# Mutating a minibinder against restriction endonuclease subunit R

The target was restriction endonuclease subunit R from Sphingobacteriaceae.

Target sequence: MFEPIPLNLPPYLSRITQKLDKLFIFDELRKKDLVLTPEEWVRQHWVHYLHKHKGYPKSLMHIEGGLKLNAVQKRSDLIVFNNNGEKILLAEFKSPTVKITDKAFRQIANYNSIYKIPLLVVSNGIAHFYCRIHFEENRFEFLPELPNYSSVLNL

Starting binder sequence: EIIKENAKLEKKKFGKLLSFFSDKTEIPELEKEVEKVLKDGKPRELEVDYYSTKTGRKYDVTLFLRKEDGEVVFTAEILV

The two are predicted to dock like this:
């Protein structure tokens, strides 16, 4: 049975509705109810955190369809743009019970080799990893905290 | 009467949401508030104390009731 667990993120006032035998959580970005899963719980907290605590505009946040890989379609969780239409942040979210490993982070970095997004985030809601990509040096720099939106514009 | 029976039926339909936010906790007045929504169509809200045996924490939950297409819809707001 799923239960709302506290995350290592600021508290967020969520709205949860039952329809038939399923629970749904309200998504502020798309203004609709989504099936409530542990991963969706993490994602909605991150949207709130990015907007309310780090100043990322909601209008620039997009949950995108993923690349098709072999027989399985993979979706990026979240992409944030700047006002010039450039992608500045790519995030992957996991269920809180999924341990974040180096493998998961390398996978998002491999996807990013084509898109060249300067800031990567991987999180299960409990542990968070932030990485700045230095494309000219082919180097990863792990950050101690997520930059504010105004700071990311200088990358 | 028929309205009271319908209120009991509507309450039962939301057993998953209710057990999610009411771990053995009674929600007083819920059936009466559902009756009111069925009768006049006006939305209602209730404050619910949810105690999680899993986390050992108490959560304040606001339960919203509204009428849609002749049925009562339950939405919960929780700060976690």
């Amino acid at each position: 049975m799923f239960e709302p667990i506290p995350l290592n993120l600021p508290p967020y006032l969520s709205r949860i509705t039952q329809k038939l035998d399923k629970l749904f959580i309200f998504d502020e970005l798309r203004k609709k109810d989504l099936v409530l899963t542990p991963e969706e719980w993490v994602r909605q907290h991150w949207v709130h955190y990015l907007h309310k605590h780090k100043g990322y505009p909601k209008s620039l946040m997009h949950i995108e369809g993923g690349l098709k890989l072999n027989a399985v379609q993979k979706r990026s969780d979240l992409i944030v743009f700047n006002n010039n239409g450039e992608k500045i942040l790519l995030a992957e979210f996991k269920s809180p019970t999924v341990k974040i490993t180096d493998k998961a982070f390398r996978q998002i970095a491999n996807y990013n080799s084509i898109y060249k997004i300067p800031l990567l985030v991987v999180s299960n809601g409990i542990a968070h990893f932030y990485c700045r990509i230095h494309f000219e040096e082919n180097r990863f720099e792990f950050l101690p905290e997520l930059p504010n939106y105004s700071s990311v514009l200088n990358l | 009467e028929i309205i009271k029976e319908n209120a009991k039926l509507e309450k039962k339909k939301f057993g998953k949401l209710l057990s999610f936010f009411s771990d053995k906790t009674e929600i007083p007045e819920l059936e009466k508030e559902v009756e009111k929504v069925l009768k006049d169509g006006k939305p209602r809200e209730l404050e619910v104390d949810y105690y999680s045996t899993k986390t050992g924490r108490k959560y304040d939950v606001t339960l919203f009731l509204r009428k849609e297409d002749g049925e009562v819809v339950f939405t919960a707001e929780i700060l976690v």

Every structure described here, and every gain, loss or lack of change, was computed rather than measured.

1. The mutant Y50K, S52T, F74N, L79M ranked far worse than the starting design. Originally, binder Y50 and S52 had hydrogen-bonded to target E3, while L79, in the binder's third strand, lay against target P11, Y12 and L13. The mutant could not be placed reliably on the target, so the cause remained unclear, and the starting sequence stayed the working design.

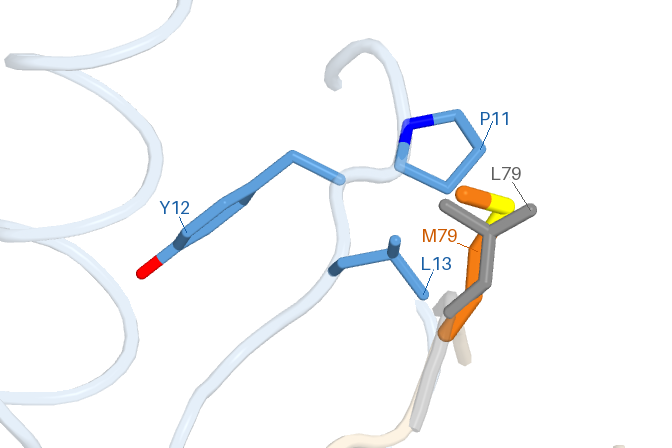
L79M is shown with the old side chain in gray, the new one in orange, and target P11, Y12 and L13 in blue. In every panel, a dashed line is a polar contact in that particular model; only those that persist from model to model count as bonds in the text.

2. Combining F20Y, Y50K, S52N and I78W was predicted to be very damaging. Tyrosine at binder loop position 20 kept the phenylalanine's contacts with target E3, P4 and L23 but lost F2. Binder positions 50 and 52 released target E3, and V80 lost its backbone hydrogen bond to target H45. New packing of the tryptophan against target P4 and I16 apparently did not compensate.

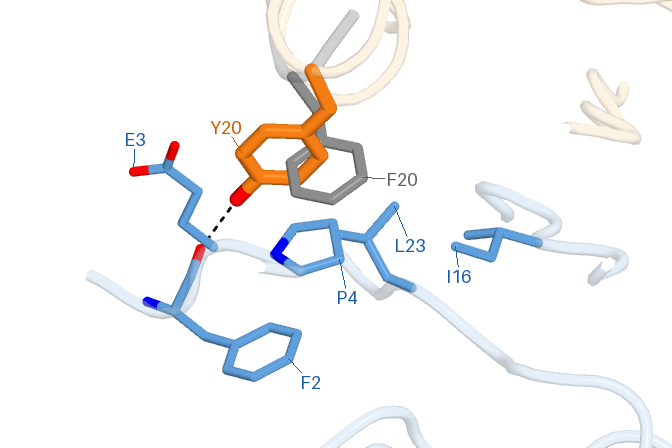
F20Y is shown with target F2, E3, P4, I16 and L23.

3. K16T, L79W and V80N together were strongly disfavored by the calculation. The binder's terminal V80 had nestled against target I5, P6 and W41, with its backbone bonded to target Y12 and H45. Asparagine touched only target P11, suggesting that a polar side chain suited this nonpolar site poorly. Binder W79 retained only target L13, and T16 met target M1 in place of Q18, D21 and L23.

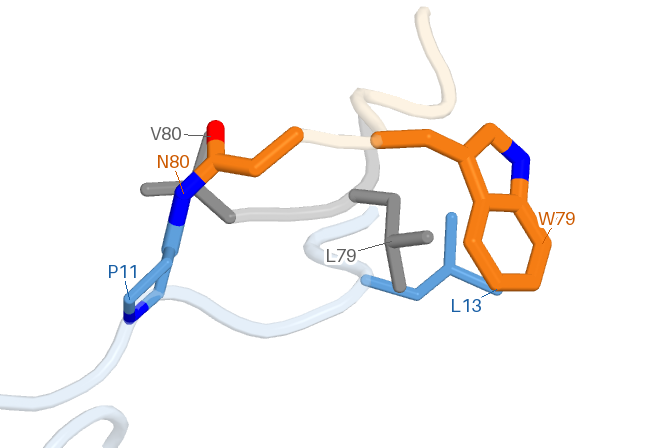
V80N and L79W appear beside target P11 and L13, with the old binder laid onto the new pose.

4. With F14M, F20W, F74I and L79R, the binder ranked much worse. Binder F14 had rested on target Q18, and F20 and L79 had covered largely nonpolar patches. A bulkier ring or a charged arginine may have fitted those patches badly, but no dependable model of the complex emerged to show it.

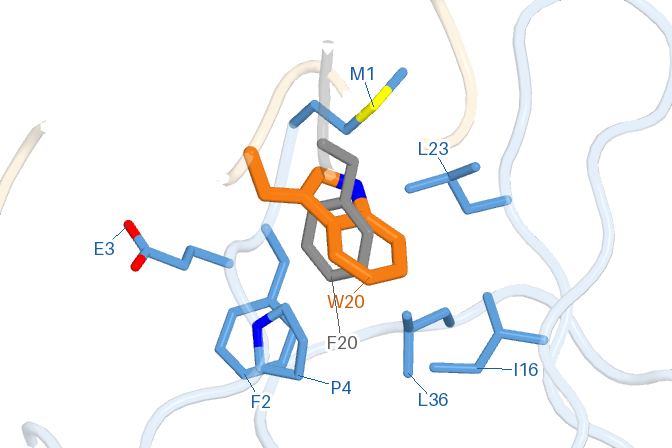
F20W is shown amid target residues including F2, E3, P4 and L23.

5. The set K16Y, L17I, F74A, T75D was heavily disfavored. K16 and L17, in the binder's first helix, had engaged target Q18 and L23, and binder T75 had hydrogen-bonded to target T17. The mutant's position on the target was uncertain, leaving the fate of these contacts unknown.

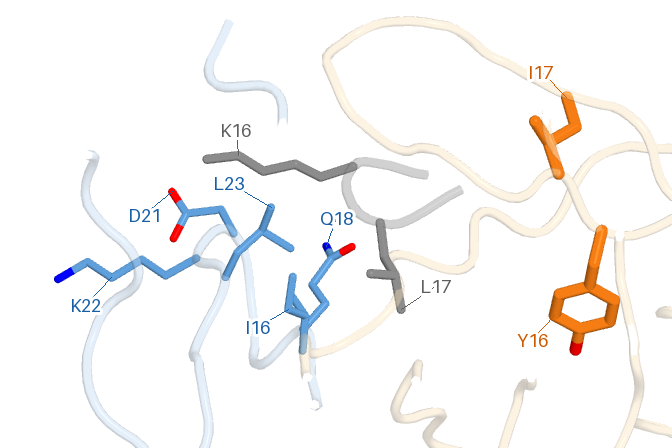
K16Y and L17I are laid onto the earlier design's pose, near target Q18, D21, K22 and L23.

6. G15E, F74V, L79Q and V80A were predicted to be severely damaging as a group. Alanine at binder position 80 still reached target W41 and H45 but lost I5, P6 and the backbone bond to Y12, as though too small to fill the site. Binder Q79 gave up target L13, and the hydrogen bonds to target E3 also disappeared.

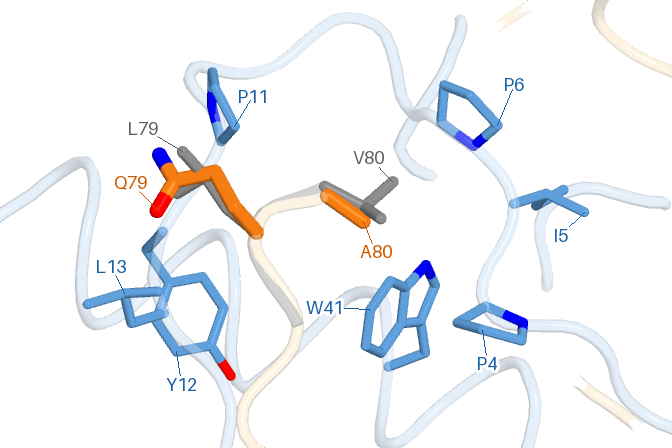
V80A and L79Q are shown with target I5, P6, P11, Y12, L13 and W41.

7. The mutations K13F, S52K and L79M were predicted to be tolerated, ranking about level with the working design, and were not retained. Methionine, flexible and nonpolar, preserved leucine's contacts with target P11, Y12 and L13. Binder position 13 bonded to target Q18 through its backbone, which phenylalanine could also do. Binder positions 50 and 52 both lost target E3, suggesting that those hydrogen bonds were dispensable here.

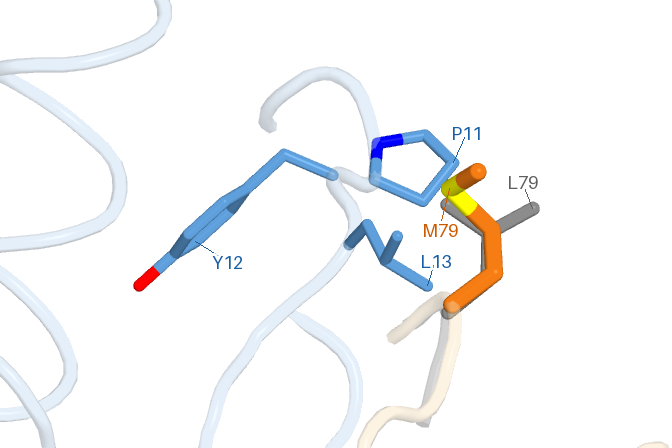
L79M is drawn next to target P11, Y12 and L13.

8. A mutant carrying K16H, K54I and T75N ranked far worse. It altered the binder lysine that had bonded to the backbone of target D21, another that had grazed target E3, and the threonine paired with target T17. No trustworthy binding geometry was obtained, so the contacts offered no explanation.

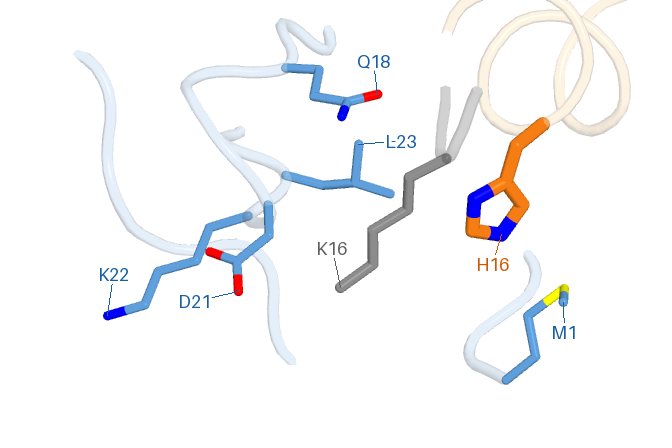
K16H is laid onto the earlier design's pose, beside target Q18, D21, K22 and L23.

9. G15S, F20H, F74H and V80E were strongly disfavored in combination. Like asparagine before it, glutamate at binder position 80 touched only target P11, plausibly because burying a charge in valine's place was costly. Binder H20 hydrogen-bonded to target E3 but abandoned F2, P4 and L23. Binder H74 gained a backbone bond to target Q18, while binder K16 lost its contacts.

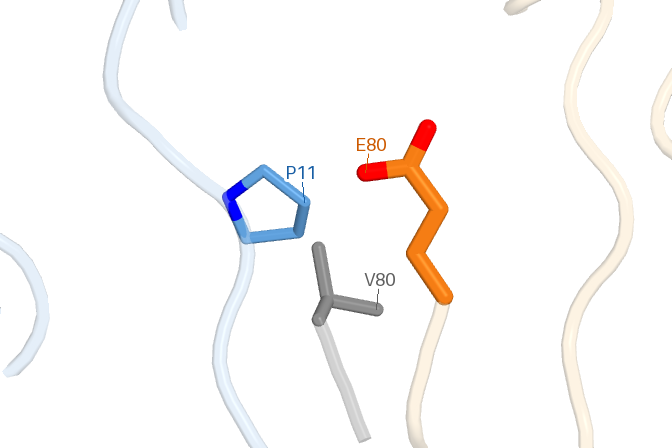
V80E appears with target P11, with the old binder laid onto the new pose.

10. Introducing T55V, F74W and I78F made the binder rank worse. Binder V55 kept threonine's contact with target P6, W74 paired its backbone with target Q18, and F78 reached target I16. Binder K54 also formed a salt bridge with target E3. These gains may have been outweighed by the loss of a hydrogen bond to target S14 and of binder K16's hold on target Q18, D21 and L23.

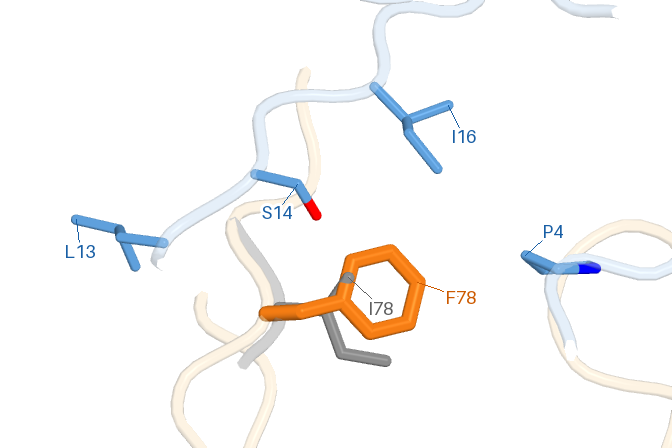
I78F is shown with target P4, L13, S14 and I16.

11. The combination L17I, S19Y, V80W was predicted to be damaging. Tryptophan contacted target P4, S14, I16 and W41 but forfeited valine's backbone bonds to target Y12 and H45, perhaps because the large ring displaced the end of the strand. At binder position 17, isoleucine, which branches closer to the backbone than leucine, kept target Q18 but no longer reached L23.

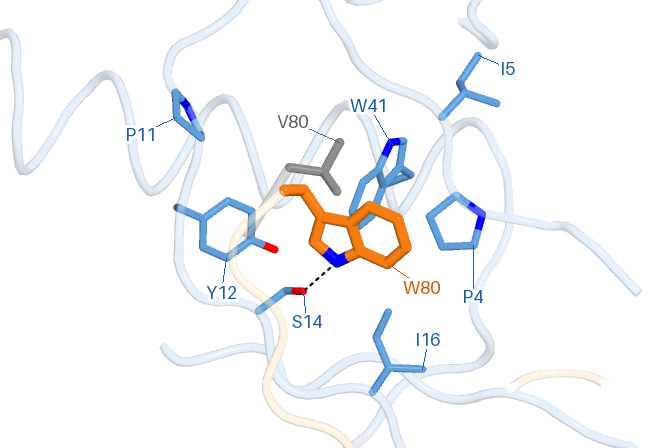
V80W is shown among target P4, I5, Y12, S14, I16 and W41.

12. G15L with I27L was favored by the calculation, and this mutant became the working design. Neither leucine, in the binder's first and second helices respectively, touched the target consistently. Nearby, binder L17 gained contact with target D21 and binder L18 with target L23, while binder K13 and K16 lost their hydrogen bonds. Leucine favors a helix more than glycine does, so the benefit may have come through the binder's own fold, though neither mutation was tested alone.

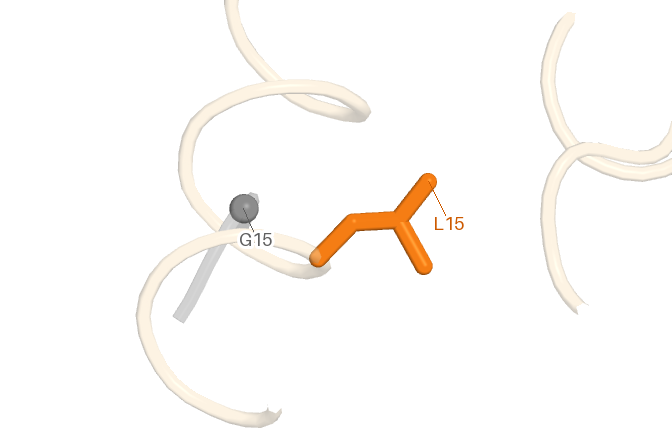
G15L is shown with no target residue close enough to be drawn.

13. Adding N6Q, D60P and V73I gave a mutant that ranked better than the working design and replaced it. Binder positions 6 and 60 made no lasting target contact before or after, while position 73, in the third strand, shifted from target K19 to Q18. Binder F21 gained packing against target I16 and L23, and binder T55 against target P6, but binder L17, L18 and S19 shed contacts. This mixed exchange did not clearly explain the gain.

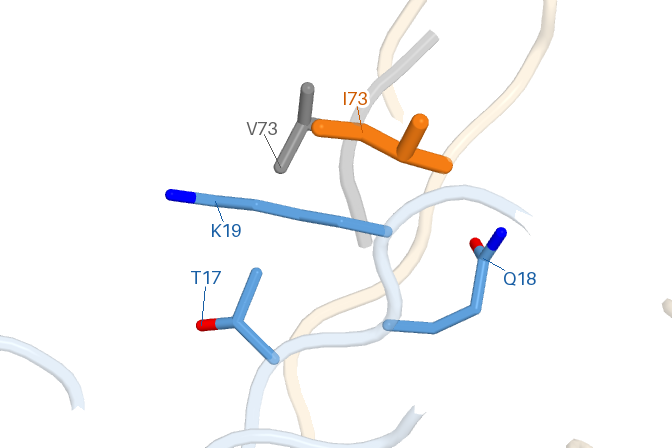
V73I is drawn beside target T17, Q18 and K19.

14. S19G, F21I, E33M and V48A were predicted to be advantageous and were all carried forward. Binder F21 had lain against target P4, I16 and L23, yet neither its replacement nor the other new residues engaged the target steadily. Target Q18 now met binder K13, L17 and L18 instead of F14 and I73. A more pliable loop or altered internal packing may have reseated the first helix, but the contacts alone did not settle this.

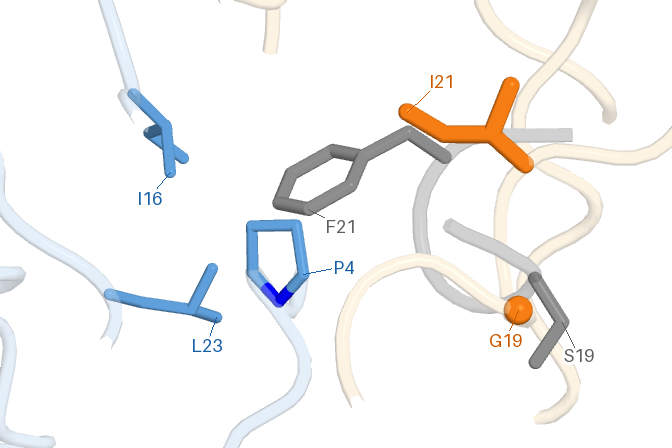
F21I and S19G are shown with target P4, I16 and L23.

15. The pair E77L and V80Y ranked worse than the working design. Binder L77 added target R15 to its contact with L13. Tyrosine kept target P6, W41 and H45 and added P4, but lost the backbone pairing with target Y12, as had every other replacement for V80. Binder S52 and Y59 also left target P6, possibly crowded by the ring.

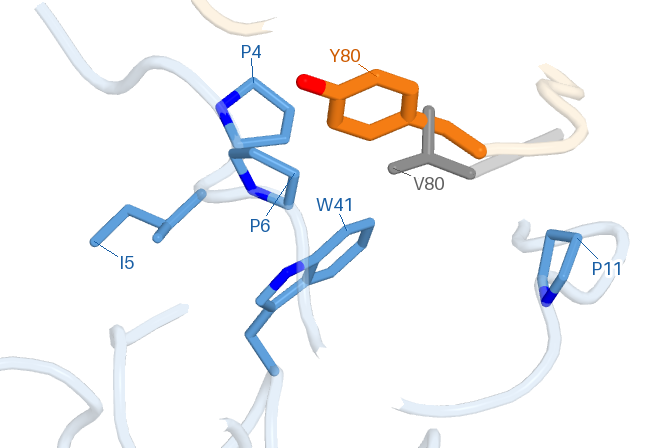
V80Y is shown among target P4, I5, P6, P11 and W41.

16. The mutant L17D, L18I, F20L, A76Y was strongly disfavored by the calculation. Binder L17 had fitted against target Q18, D21, K22 and L23, whereas the short, charged aspartate held none of them. Binder position 20 lost target P4, and Y50 lost its hydrogen bonds to target E3 and P4. Extra packing of binder Y76 against target I16, and new bonds from binder S52 and T53 to target E3, apparently fell short of offsetting this.

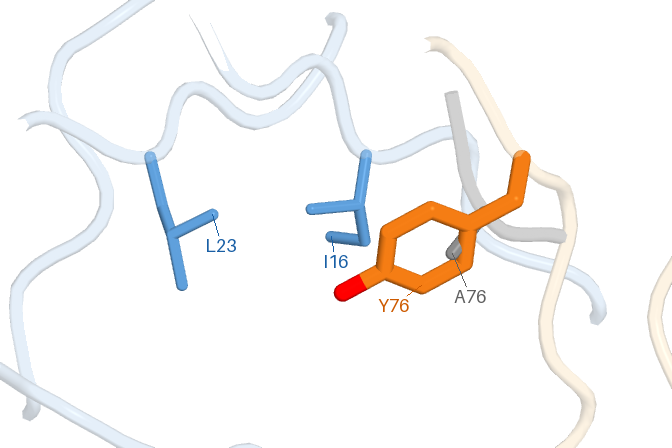
A76Y is drawn with target I16 and L23.

The best design overall was mutant 14, which carried N6Q, G15L, S19G, F21I, I27L, E33M, V48A, D60P and V73I. It ranked far better than the start, and its interface was predicted with confidence.

Final binder sequence: EIIKEQAKLEKKKFLKLLGFISDKTELPELEKMVEKVLKDGKPRELEADYYSTKTGRKYPVTLFLRKEDGEVIFTAEILV

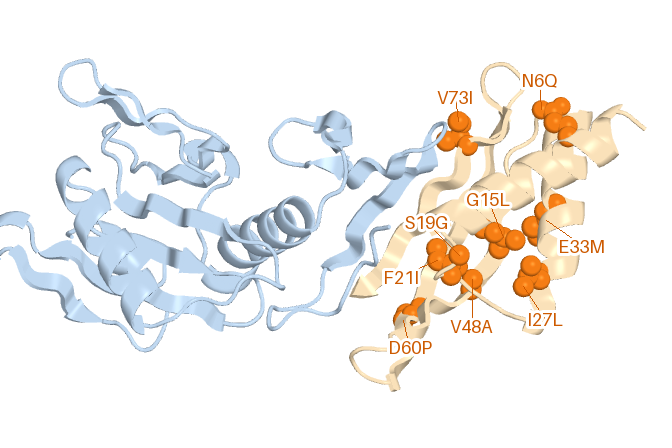
The whole final complex is shown with the target in pale blue, the binder in pale orange, and side chains that differ from the start as orange spheres.

Against this target, the predictions favored a binder strand paired along the target's own, with backbone hydrogen bonds from binder F74, A76, I78 and V80 to target Q18, I16, S14 and Y12, respectively. They favored a compact, branched, nonpolar valine at binder position 80, against target P6 and W41. Mutants with smaller, polar, charged or aromatic residues there all ranked worse, although each also carried other mutations. Binder position 79 suited an aliphatic chain over target P11, Y12 and L13, either leucine or, in one setting, methionine. Threonine at binder position 75 supplied a hydrogen bond to target T17.

Beside the strand, the preferred design placed binder leucines 17 and 18 against target Q18 and L23, and binder F20 against target P4. Binder Y50 bonded to target E3 and the backbone of P4, while binder S52, T55 and Y59 gathered around target P6. The calculations argued against replacing binder L17, F20, T75 or V80, against aromatic residues at binder position 78, and against trading established packing for new polar contacts with target E3. None of the retained mutations made a steady target contact in the final model, which suggested that the predictions rewarded preserving the contact residues while adjusting the scaffold that presented them.